# Editing a minibinder against a SnoaL-like domain-containing protein

The target is a SnoaL-like domain-containing protein from Sordariales.

Target sequence: MSPAHHAELREAIKKTVDMFVRGYQVASEHKDTKYLSTVLTPDCTRYFSPASFLVLYGAPPGVGLDNAAYEASFAAELPYGWCVGSDLANVTIDTDARTAAATSTYTMQFADGTTLADFEFAWFLNFSADGARVSKIVEWVDATTTGTFHAKIKELQAKAEAGEK

Starting binder sequence: NDLLALLKKSGKNKKAQLEALEYARRVVEKSDIPEKPELLEMADNQRKALENGHGSYAFIIYFFKRIQEVIEEN

Backbone model:
């Protein structure tokens, strides 16, 4: 690959990483889970780490979510909690491998008026040949903060189900 | 048999998810497929995670899709 091609690919990947990380907030703002997958290839698969998170959440090693499964889960949560802030940091790009690493920090808003700040993730991403789409996601999570988020969503879901009767 | 539709109908709160998982586990138990031990272990692990406050709707969806894929392959 020529130096000009590396520069073009690096720029494309850089834009794609930014769009990917900000997609959670954009999907929240539009209340439309399709914004999670705009920047993904149709066959994109999402994996989760560390292994202790999978064990805690009862998931098998190597579990991979397709776009539809992740969208459905996000959609179920949206009425109760959504992203209002996103910050991208620590971006590292390998144009030969078509990979990037990055971190993001989110602020979440809940329907009861409370918030969760400093919701931190690390990402390892693979890209399409043109760098314009993410083709594989490894999502590194903090199980404690993720657990706090999910517990809050479940509490609000249960209250809403009871109140509808 | 559309297990994903059942999961959606049962709602998305903890109680409904546990009921759906119990049903899916019984479907797997009654099946005669080589993947049965794997699927029963997944069901038990998902139930334990939910009971301990660590359930994820995305992983439950994955499990139900896995059951449907295995049934279609056999």
């Amino acid at each position: 690959m020529s130096p000009a091609h590396h520069a073009e690919l690096r720029e494309a990947i850089k834009k794609t990483v930014d769009m990917f990380v900000r997609g959670y907030q954009v999907a929240s703002e539009h209340k439309d889970t399709k914004y999670l997958s705009t920047v993904l290839t149709p066959d994109c698969t999402r994996y989760f780490s560390p292994a202790s998170f999978l064990v805690l959440y009862g998931a098998p090693p190597g579990v991979g979510l397709d776009n539809a499964a992740y969208e459905a889960s996000f959609a179920a949560e949206l009425p109760y909690g959504w992203c209002v802030g996103s910050d991208l940091a620590n971006v590292t790009i390998d144009t030969d491998a078509r990979t990037a690493a990055a971190t993001s920090t989110y602020t979440m808003q809940f329907a009861d008026g409370t918030t969760l700040a400093d919701f931190e993730f690390a990402w390892f991403l693979n890209f399409s040949a043109d760098g314009a789409r993410v083709s594989k996601i490894v999502e590194w999570v903090d199980a404690t903060t993720t657990g706090t988020f999910h517990a809050k969503i479940k509490e609000l879901q249960a209250k809403a189900e009871a109140g509808e009767k | 048999n559309d297990l994903l539709a059942l999961l959606k109908k049962s709602g998305k709160n903890k109680k409904a998810q546990l009921e759906a998982l119990e049903y899916a586990r019984r479907v797997v138990e009654k099946s005669d497929i080589p993947e049965k031990p794997e699927l029963l272990e997944m069901a038990d692990n998902q139930r334990k995670a939910l009971e301990n406050g660590h359930g994820s709707y995305a992983f439950i969806i994955y499990f139900f899709k896995r059951i449907q894929e295995v049934i279609e392959e056999n």

All structures and binding effects here are model predictions rather than measurements, so experiments might disagree.

## 1. Phe59Tyr

Does the binder edit Phe59Tyr leave binding intact?

No, it greatly impairs predicted binding. Phe59, in the binder's fourth helix, sits among target Phe48, Phe53, Tyr57, Ala59, Val63 and Leu65. Tyrosine adds only a hydroxyl, yet the variant cannot be placed reliably on the target. This largely hydrophobic pocket probably lacks the room or a hydrogen-bond partner for it. The starting design remains the current lead.

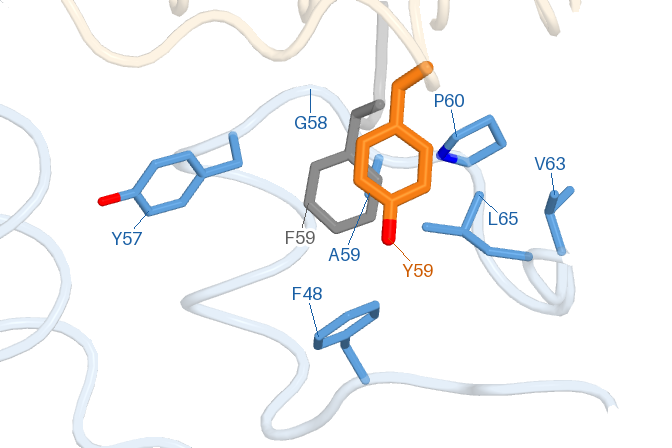
Phe59Tyr, with the old side chain gray, the new one orange, and target residues including Phe48, Tyr57 and Leu65 blue. Each close-up shows one of several predicted models, with close polar atoms joined by dashes; the text goes by what most predictions agree on, which may be fewer bonds.

## 2. Ala49Ile + Gly55Tyr

Does the Ala49Ile + Gly55Tyr variant enhance binding?

No, predicted binding falls sharply. In the current lead, Ala49 of helix 3 rests against target Tyr57, and the loop backbone at Gly55 hydrogen-bonds to target Lys154. No convincing complex forms after the edits. Either larger side chain could crowd a close approach.

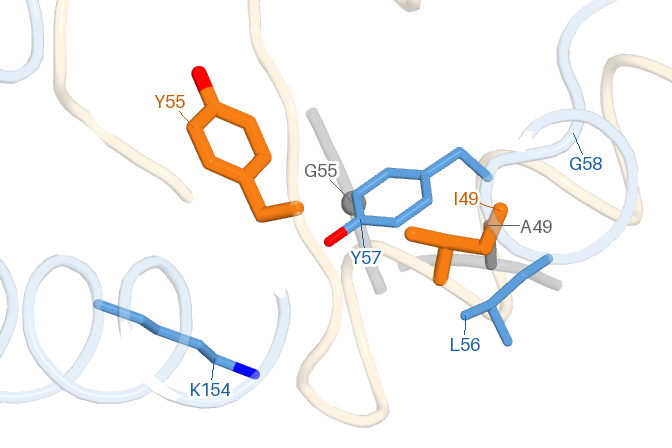
Ala49Ile + Gly55Tyr beside target Leu56, Tyr57 and Lys154.

## 3. Tyr57Gln

Is the effect of Tyr57Gln on affinity positive, negative or null?

Negative, the prediction says. The binder's Tyr57, in helix 4, lies against target Ser73, while the glutamine variant has no clear binding position. A flexible polar chain may cover this helical surface less well than a flat ring.

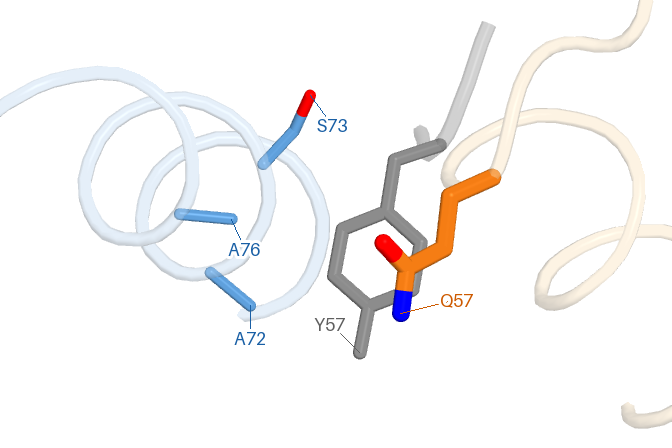
Tyr57Gln with target Ala72, Ser73 and Ala76.

## 4. Asn45His + His54Trp

Is it true that Asn45His + His54Trp binds about as well as the current lead?

No, it is predicted to bind worse. His45 keeps helix 3's contact with target Gly58. Trp54, in the following loop, still touches target Leu56 and Tyr57, adding contact with Gly147 and a backbone hydrogen bond to Lys154. However, binder Gln46 loses its hydrogen bonds to the backbone of target Tyr57 and Gly58, which may outweigh those gains.

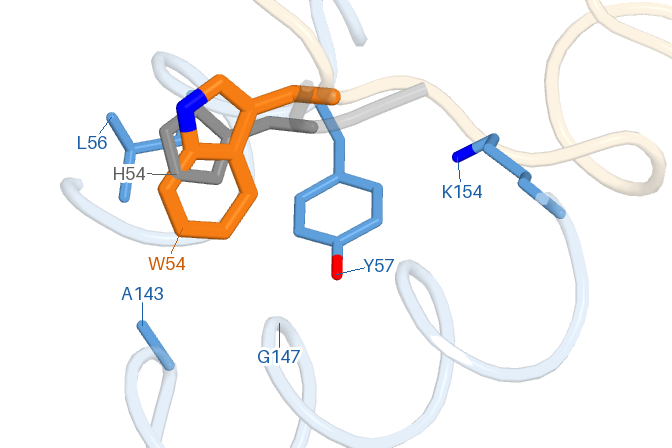
His54Trp among target Leu56, Tyr57, Gly147 and Lys154.

## 5. Gln46Lys + Gly55Ile

Is Gln46Lys + Gly55Ile favourable or unfavourable for binding?

Strongly unfavourable as modelled, with no dependable bound arrangement. Both original residues make hydrogen bonds: Gln46 to the target backbone at Tyr57 and Gly58, and Gly55 to target Lys154. Lysine cannot reproduce an amide's bonding pattern, and isoleucine may strain the loop, so either could be responsible.

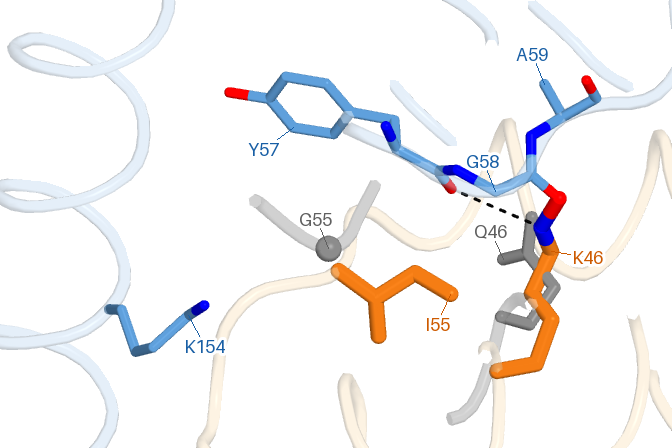
Gln46Lys + Gly55Ile near target Tyr57, Gly58 and Lys154.

## 6. Phe59Val + Ile61Met

Does Phe59Val + Ile61Met preserve binding?

No, computed binding is far weaker, and the binder's placement becomes uncertain. Valine is probably too short to fill the pocket that Phe59 occupies. Methionine may also disturb the contact between binder Ile61 and target Ala69.

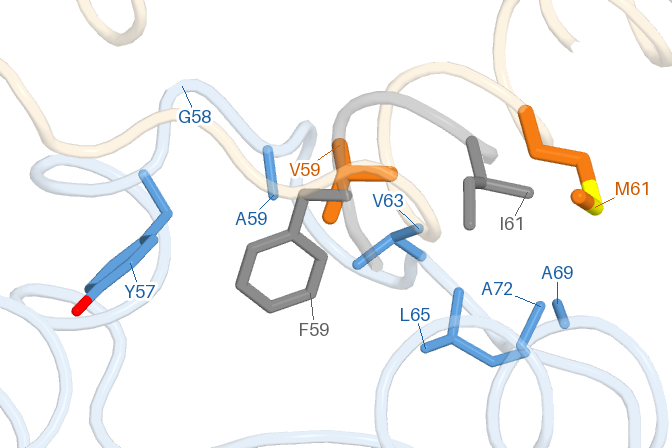
Phe59Val + Ile61Met with target Val63, Leu65 and Ala69.

## 7. Ala58Pro + Lys65Glu

Does Ala58Pro + Lys65Glu strengthen binding?

No, it greatly reduces predicted binding, leaving no trustworthy complex. In helix 4, Ala58 only grazes target Leu65 and Ser73, while Lys65 forms a salt bridge with target Asp66. Glutamate would put like charges together, and proline may distort the helix.

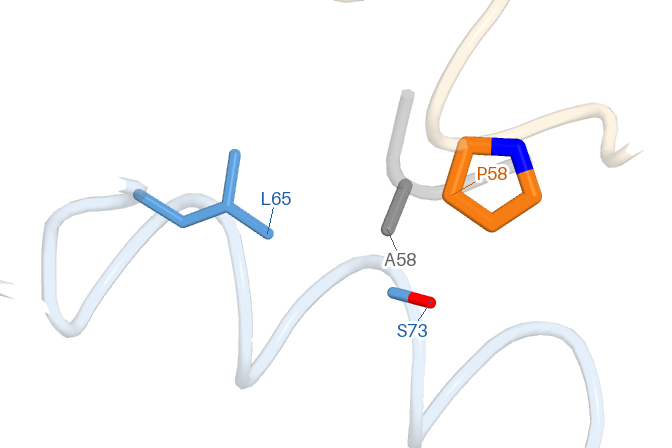
Ala58Pro beside target Leu65 and Ser73.

## 8. Ala58Trp

Is the effect of Ala58Trp positive, negative or null?

Strongly negative for predicted affinity. Alanine's faint contact with target Leu65 and Ser73 might suggest spare room, but the tryptophan variant finds no settled fit. The gap is probably too narrow for a double ring.

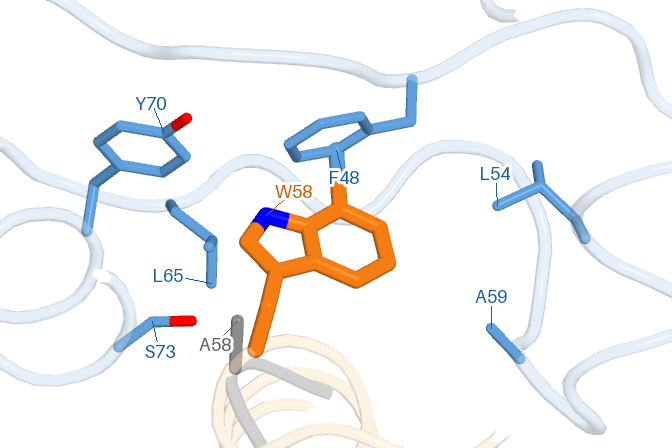
Ala58Trp among target Phe48, Leu65, Tyr70 and Ser73.

## 9. Ile61Glu

Do Ile61Glu and the current lead bind about equally?

No, the variant is expected to bind far worse, and where it would sit is unclear. Ile61 of helix 4 covers target Ala69, whose methyl group offers nothing to a charge. Repulsion from target Asp66 might add to the cost.

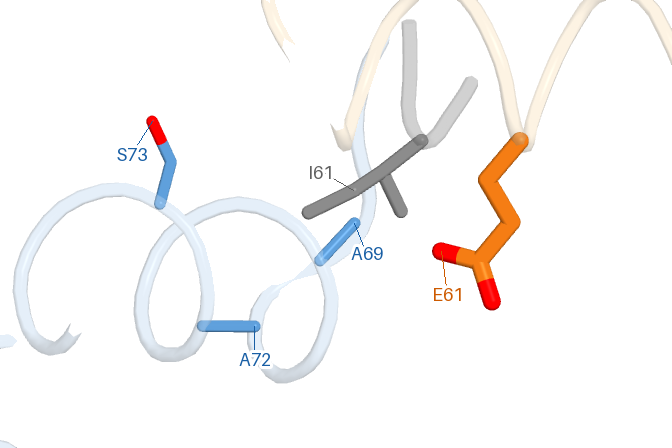
Ile61Glu facing target Ala69, Ala72 and Ser73.

## 10. Tyr57Phe

Is Tyr57Phe favourable or unfavourable?

Unfavourable for predicted binding. Without its hydroxyl, the binder's ring contacts target Ala72 instead of Ser73. Since glutamine also falls short here, the position seems to benefit from the ring and its polar tip together.

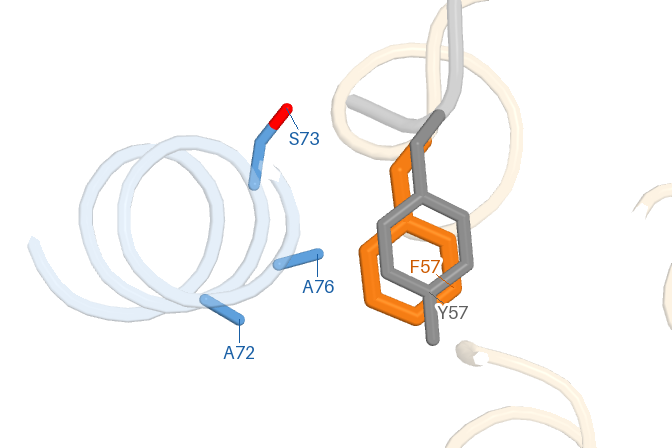
Tyr57Phe alongside target Ala72, Ser73 and Ala76.

## 11. Phe59Ala

Does Phe59Ala leave binding intact?

No, modelled binding is severely impaired, and no reliable complex emerges. A methyl group cannot span the pocket from target Phe48 and Phe53 to Val63 and Leu65. This single edit supports the phenyl ring's role as an anchor.

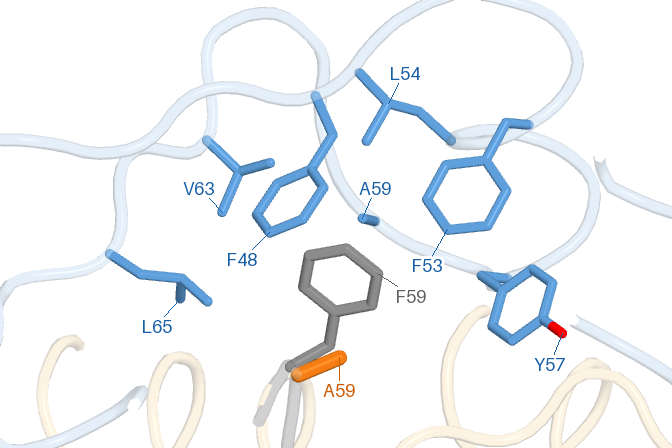
Phe59Ala laid onto the current lead's pose, with target Phe48, Phe53, Val63 and Leu65.

## 12. Phe59Glu + Ile61Tyr

Does the Phe59Glu + Ile61Tyr variant enhance binding?

No, predicted binding drops steeply, with no well-defined fit. Glutamate would bury a charge in the hydrophobic pocket, a likely penalty. Tyrosine may also be too bulky against target Ala69, though its share cannot be separated.

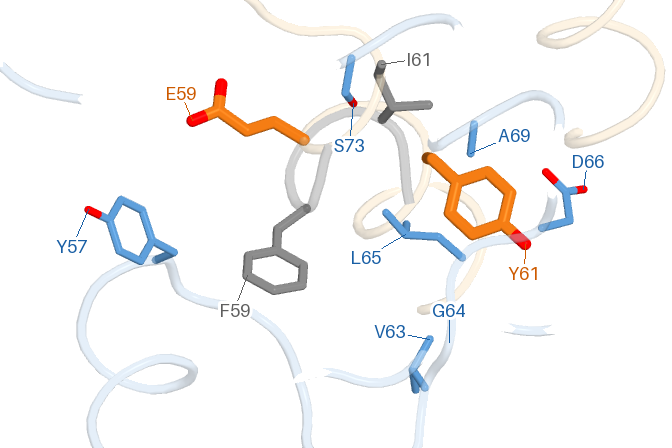
Phe59Glu + Ile61Tyr near target Val63, Leu65 and Ala69.

## 13. Lys14Asp

Is the effect of Lys14Asp on affinity positive, negative or null?

Strongly positive, as predicted. Lys14, in helix 2, has no steady contact with the target, whereas Asp14 lies against target Lys154 and forms a salt bridge with it. Reversing the charge plausibly turns repulsion into attraction. This variant becomes the current lead.

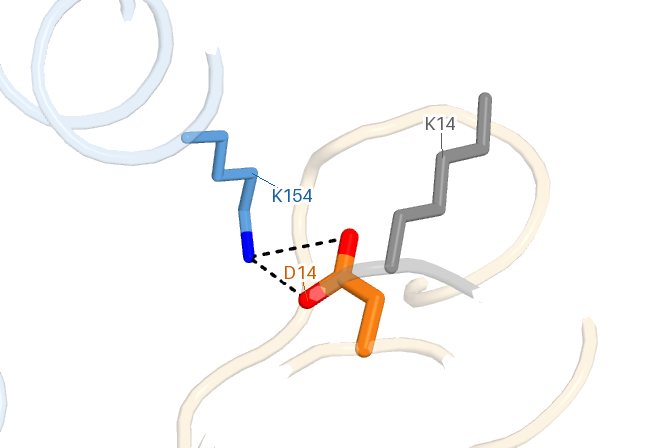
Lys14Asp with target Lys154.

## 14. Gly55Thr + Ser56Met

Is it true that Gly55Thr + Ser56Met binds about as well as the current lead?

No, it is predicted to bind better. Binder Ser56 only brushes target Tyr57, but Met56 reaches from the loop to target Phe48, Tyr57 and Tyr70. Thr55 gives up glycine's backbone hydrogen bond to target Lys154 and makes only light contacts. Elsewhere, binder Ala58 gains a backbone hydrogen bond to target Ser73, and binder Tyr62 meets target Pro60.

Flexible, nonpolar methionine nestling among aromatic rings is a plausible explanation, though neither edit is tested alone. Both join Lys14Asp in the current lead.

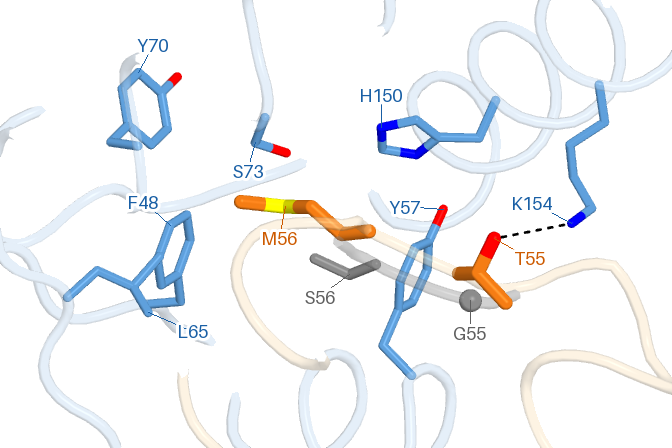
Gly55Thr + Ser56Met among target Phe48, Tyr57, Tyr70 and Lys154.

## 15. Gly53Tyr + Thr55Gln

Is Gly53Tyr + Thr55Gln favourable or unfavourable?

Unfavourable for computed binding. In the binder's loop, Tyr53 skims target Lys154 much as glycine does, and only grazes Ala151. Gln55 makes firmer contact with target Lys154 than threonine does, but binder Phe59 loses touch with target Leu54. The altered loop may shift the anchor in its pocket.

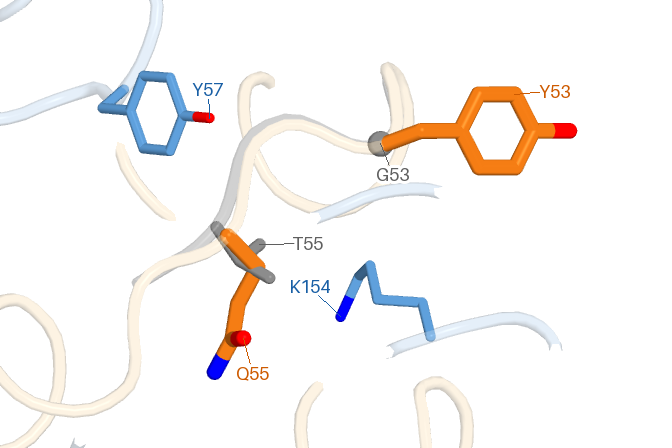
Gly53Tyr + Thr55Gln beside target Tyr57 and Lys154.

## 16. Lys12Arg + Met56Phe

Does Lys12Arg + Met56Phe preserve binding?

Yes, predicted binding is essentially untouched. Loop residue 12 leaves target Ala76 for Gln157, and both it and binder Asn13 gain backbone hydrogen bonds to target Glu161. Phe56 keeps target Phe48 and Tyr57 but trades Tyr70 for His150, while binder Tyr57 loses target Ala72. Gains and losses appear to cancel, and neither edit is carried forward.

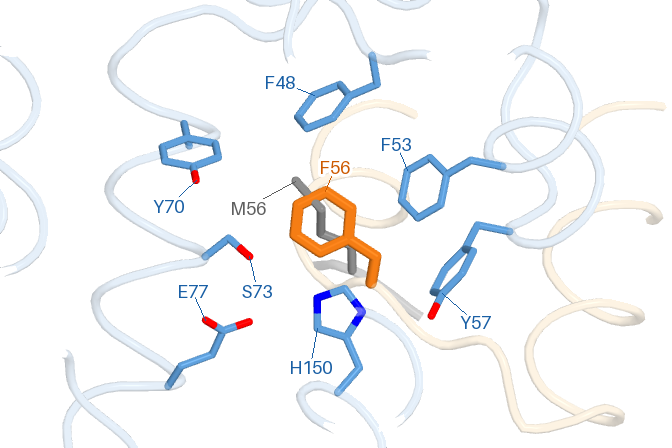
Met56Phe among target Phe48, Tyr57, Tyr70 and His150.

## 17. Phe59Trp + Ile61Trp

Does Phe59Trp + Ile61Trp strengthen binding?

No, predicted binding is far weaker. Trp59 gains target Pro60 but loses Phe53 and Tyr57, while Trp61 spreads from target Ala69 onto Ala68 and Ala72. Binder Ala58 gains a contact, but Lys12 and Asn13 lose packing, and Gln46 loses its hydrogen bond to target Tyr57. The larger rings may push the binder out of position.

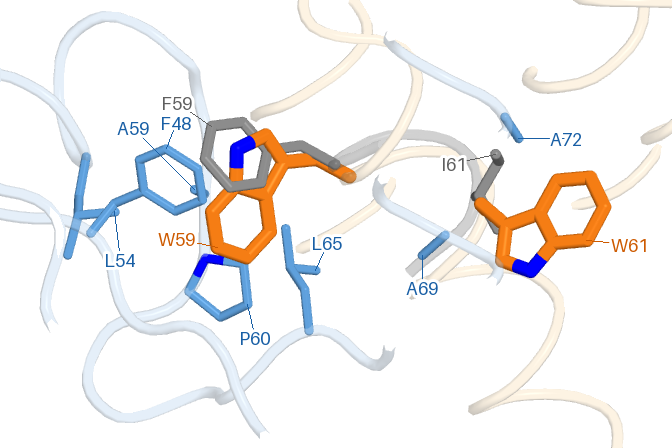
Phe59Trp + Ile61Trp with target Phe48, Pro60, Ala69 and Ala72.

## 18. Tyr57Pro + Phe59Leu

Is the effect of Tyr57Pro + Phe59Leu positive, negative or null?

Strongly negative for modelled affinity. Leu59 retains only target Ala59 and Val63, missing the pocket's aromatic residues. Pro57 still touches target Ser73 but loses the backbone hydrogen bond to it and the contact with Ala72. Binder Lys12, Met56 and Tyr62 also lose contacts, suggesting a generally looser fit.

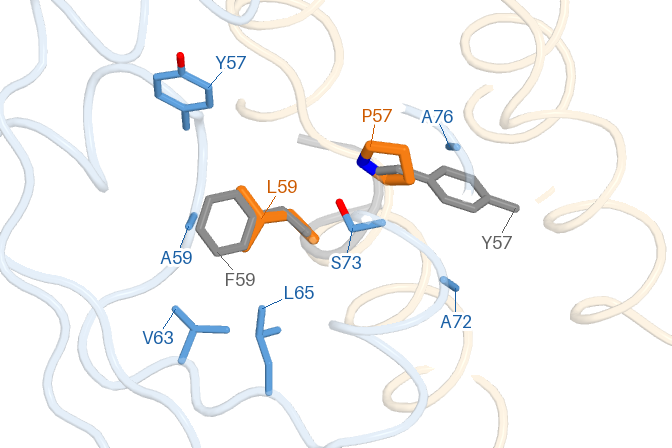
Tyr57Pro + Phe59Leu near target Ala59, Val63, Ala72 and Ser73.

## The resulting design

The best design overall carries Lys14Asp + Gly55Thr + Ser56Met and is predicted to bind far better than the start, with a confidently modelled interface.

Final sequence: NDLLALLKKSGKNDKAQLEALEYARRVVEKSDIPEKPELLEMADNQRKALENGHTMYAFIIYFFKRIQEVIEEN

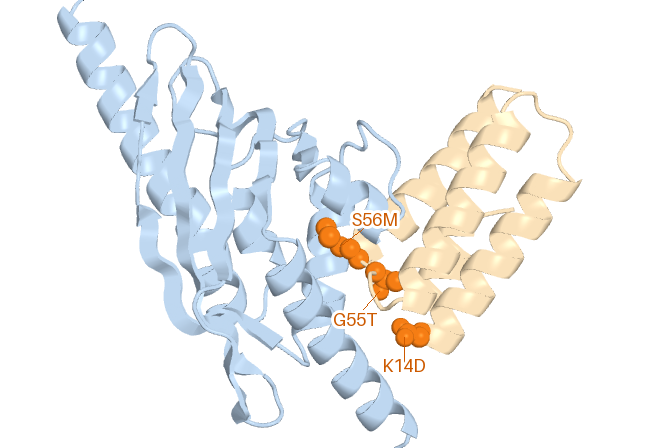
The final complex, with the target pale blue, the binder pale orange, and the side chains from Lys14Asp + Gly55Thr + Ser56Met as orange spheres.

## What does this target want from a binder?

The predictions favour phenylalanine at binder position 59, filling the pocket around target Phe48, Phe53, Tyr57 and Leu65. Every variant replacing it fares far worse. They also favour aspartate at 14, opposite target Lys154, and appear to favour a sizeable hydrophobic residue at 56, with methionine retained alongside Thr55.

Around that core, the preferred binder keeps Gln46 for hydrogen bonds to the target backbone, Tyr57 against target Ser73, a small residue at 58, nonpolar Ile61 over target Ala69, and positive Lys65 beside target Asp66. The evidence for Gln46 and Lys65 comes only from paired edits.

The predictions discourage bulk at 58 and negative charge at 61. Less certainly, they also discourage proline in helix 4 and large replacements at 49 and 53 to 55. Extra contacts seem to be of little help when they displace the anchor or existing hydrogen bonds.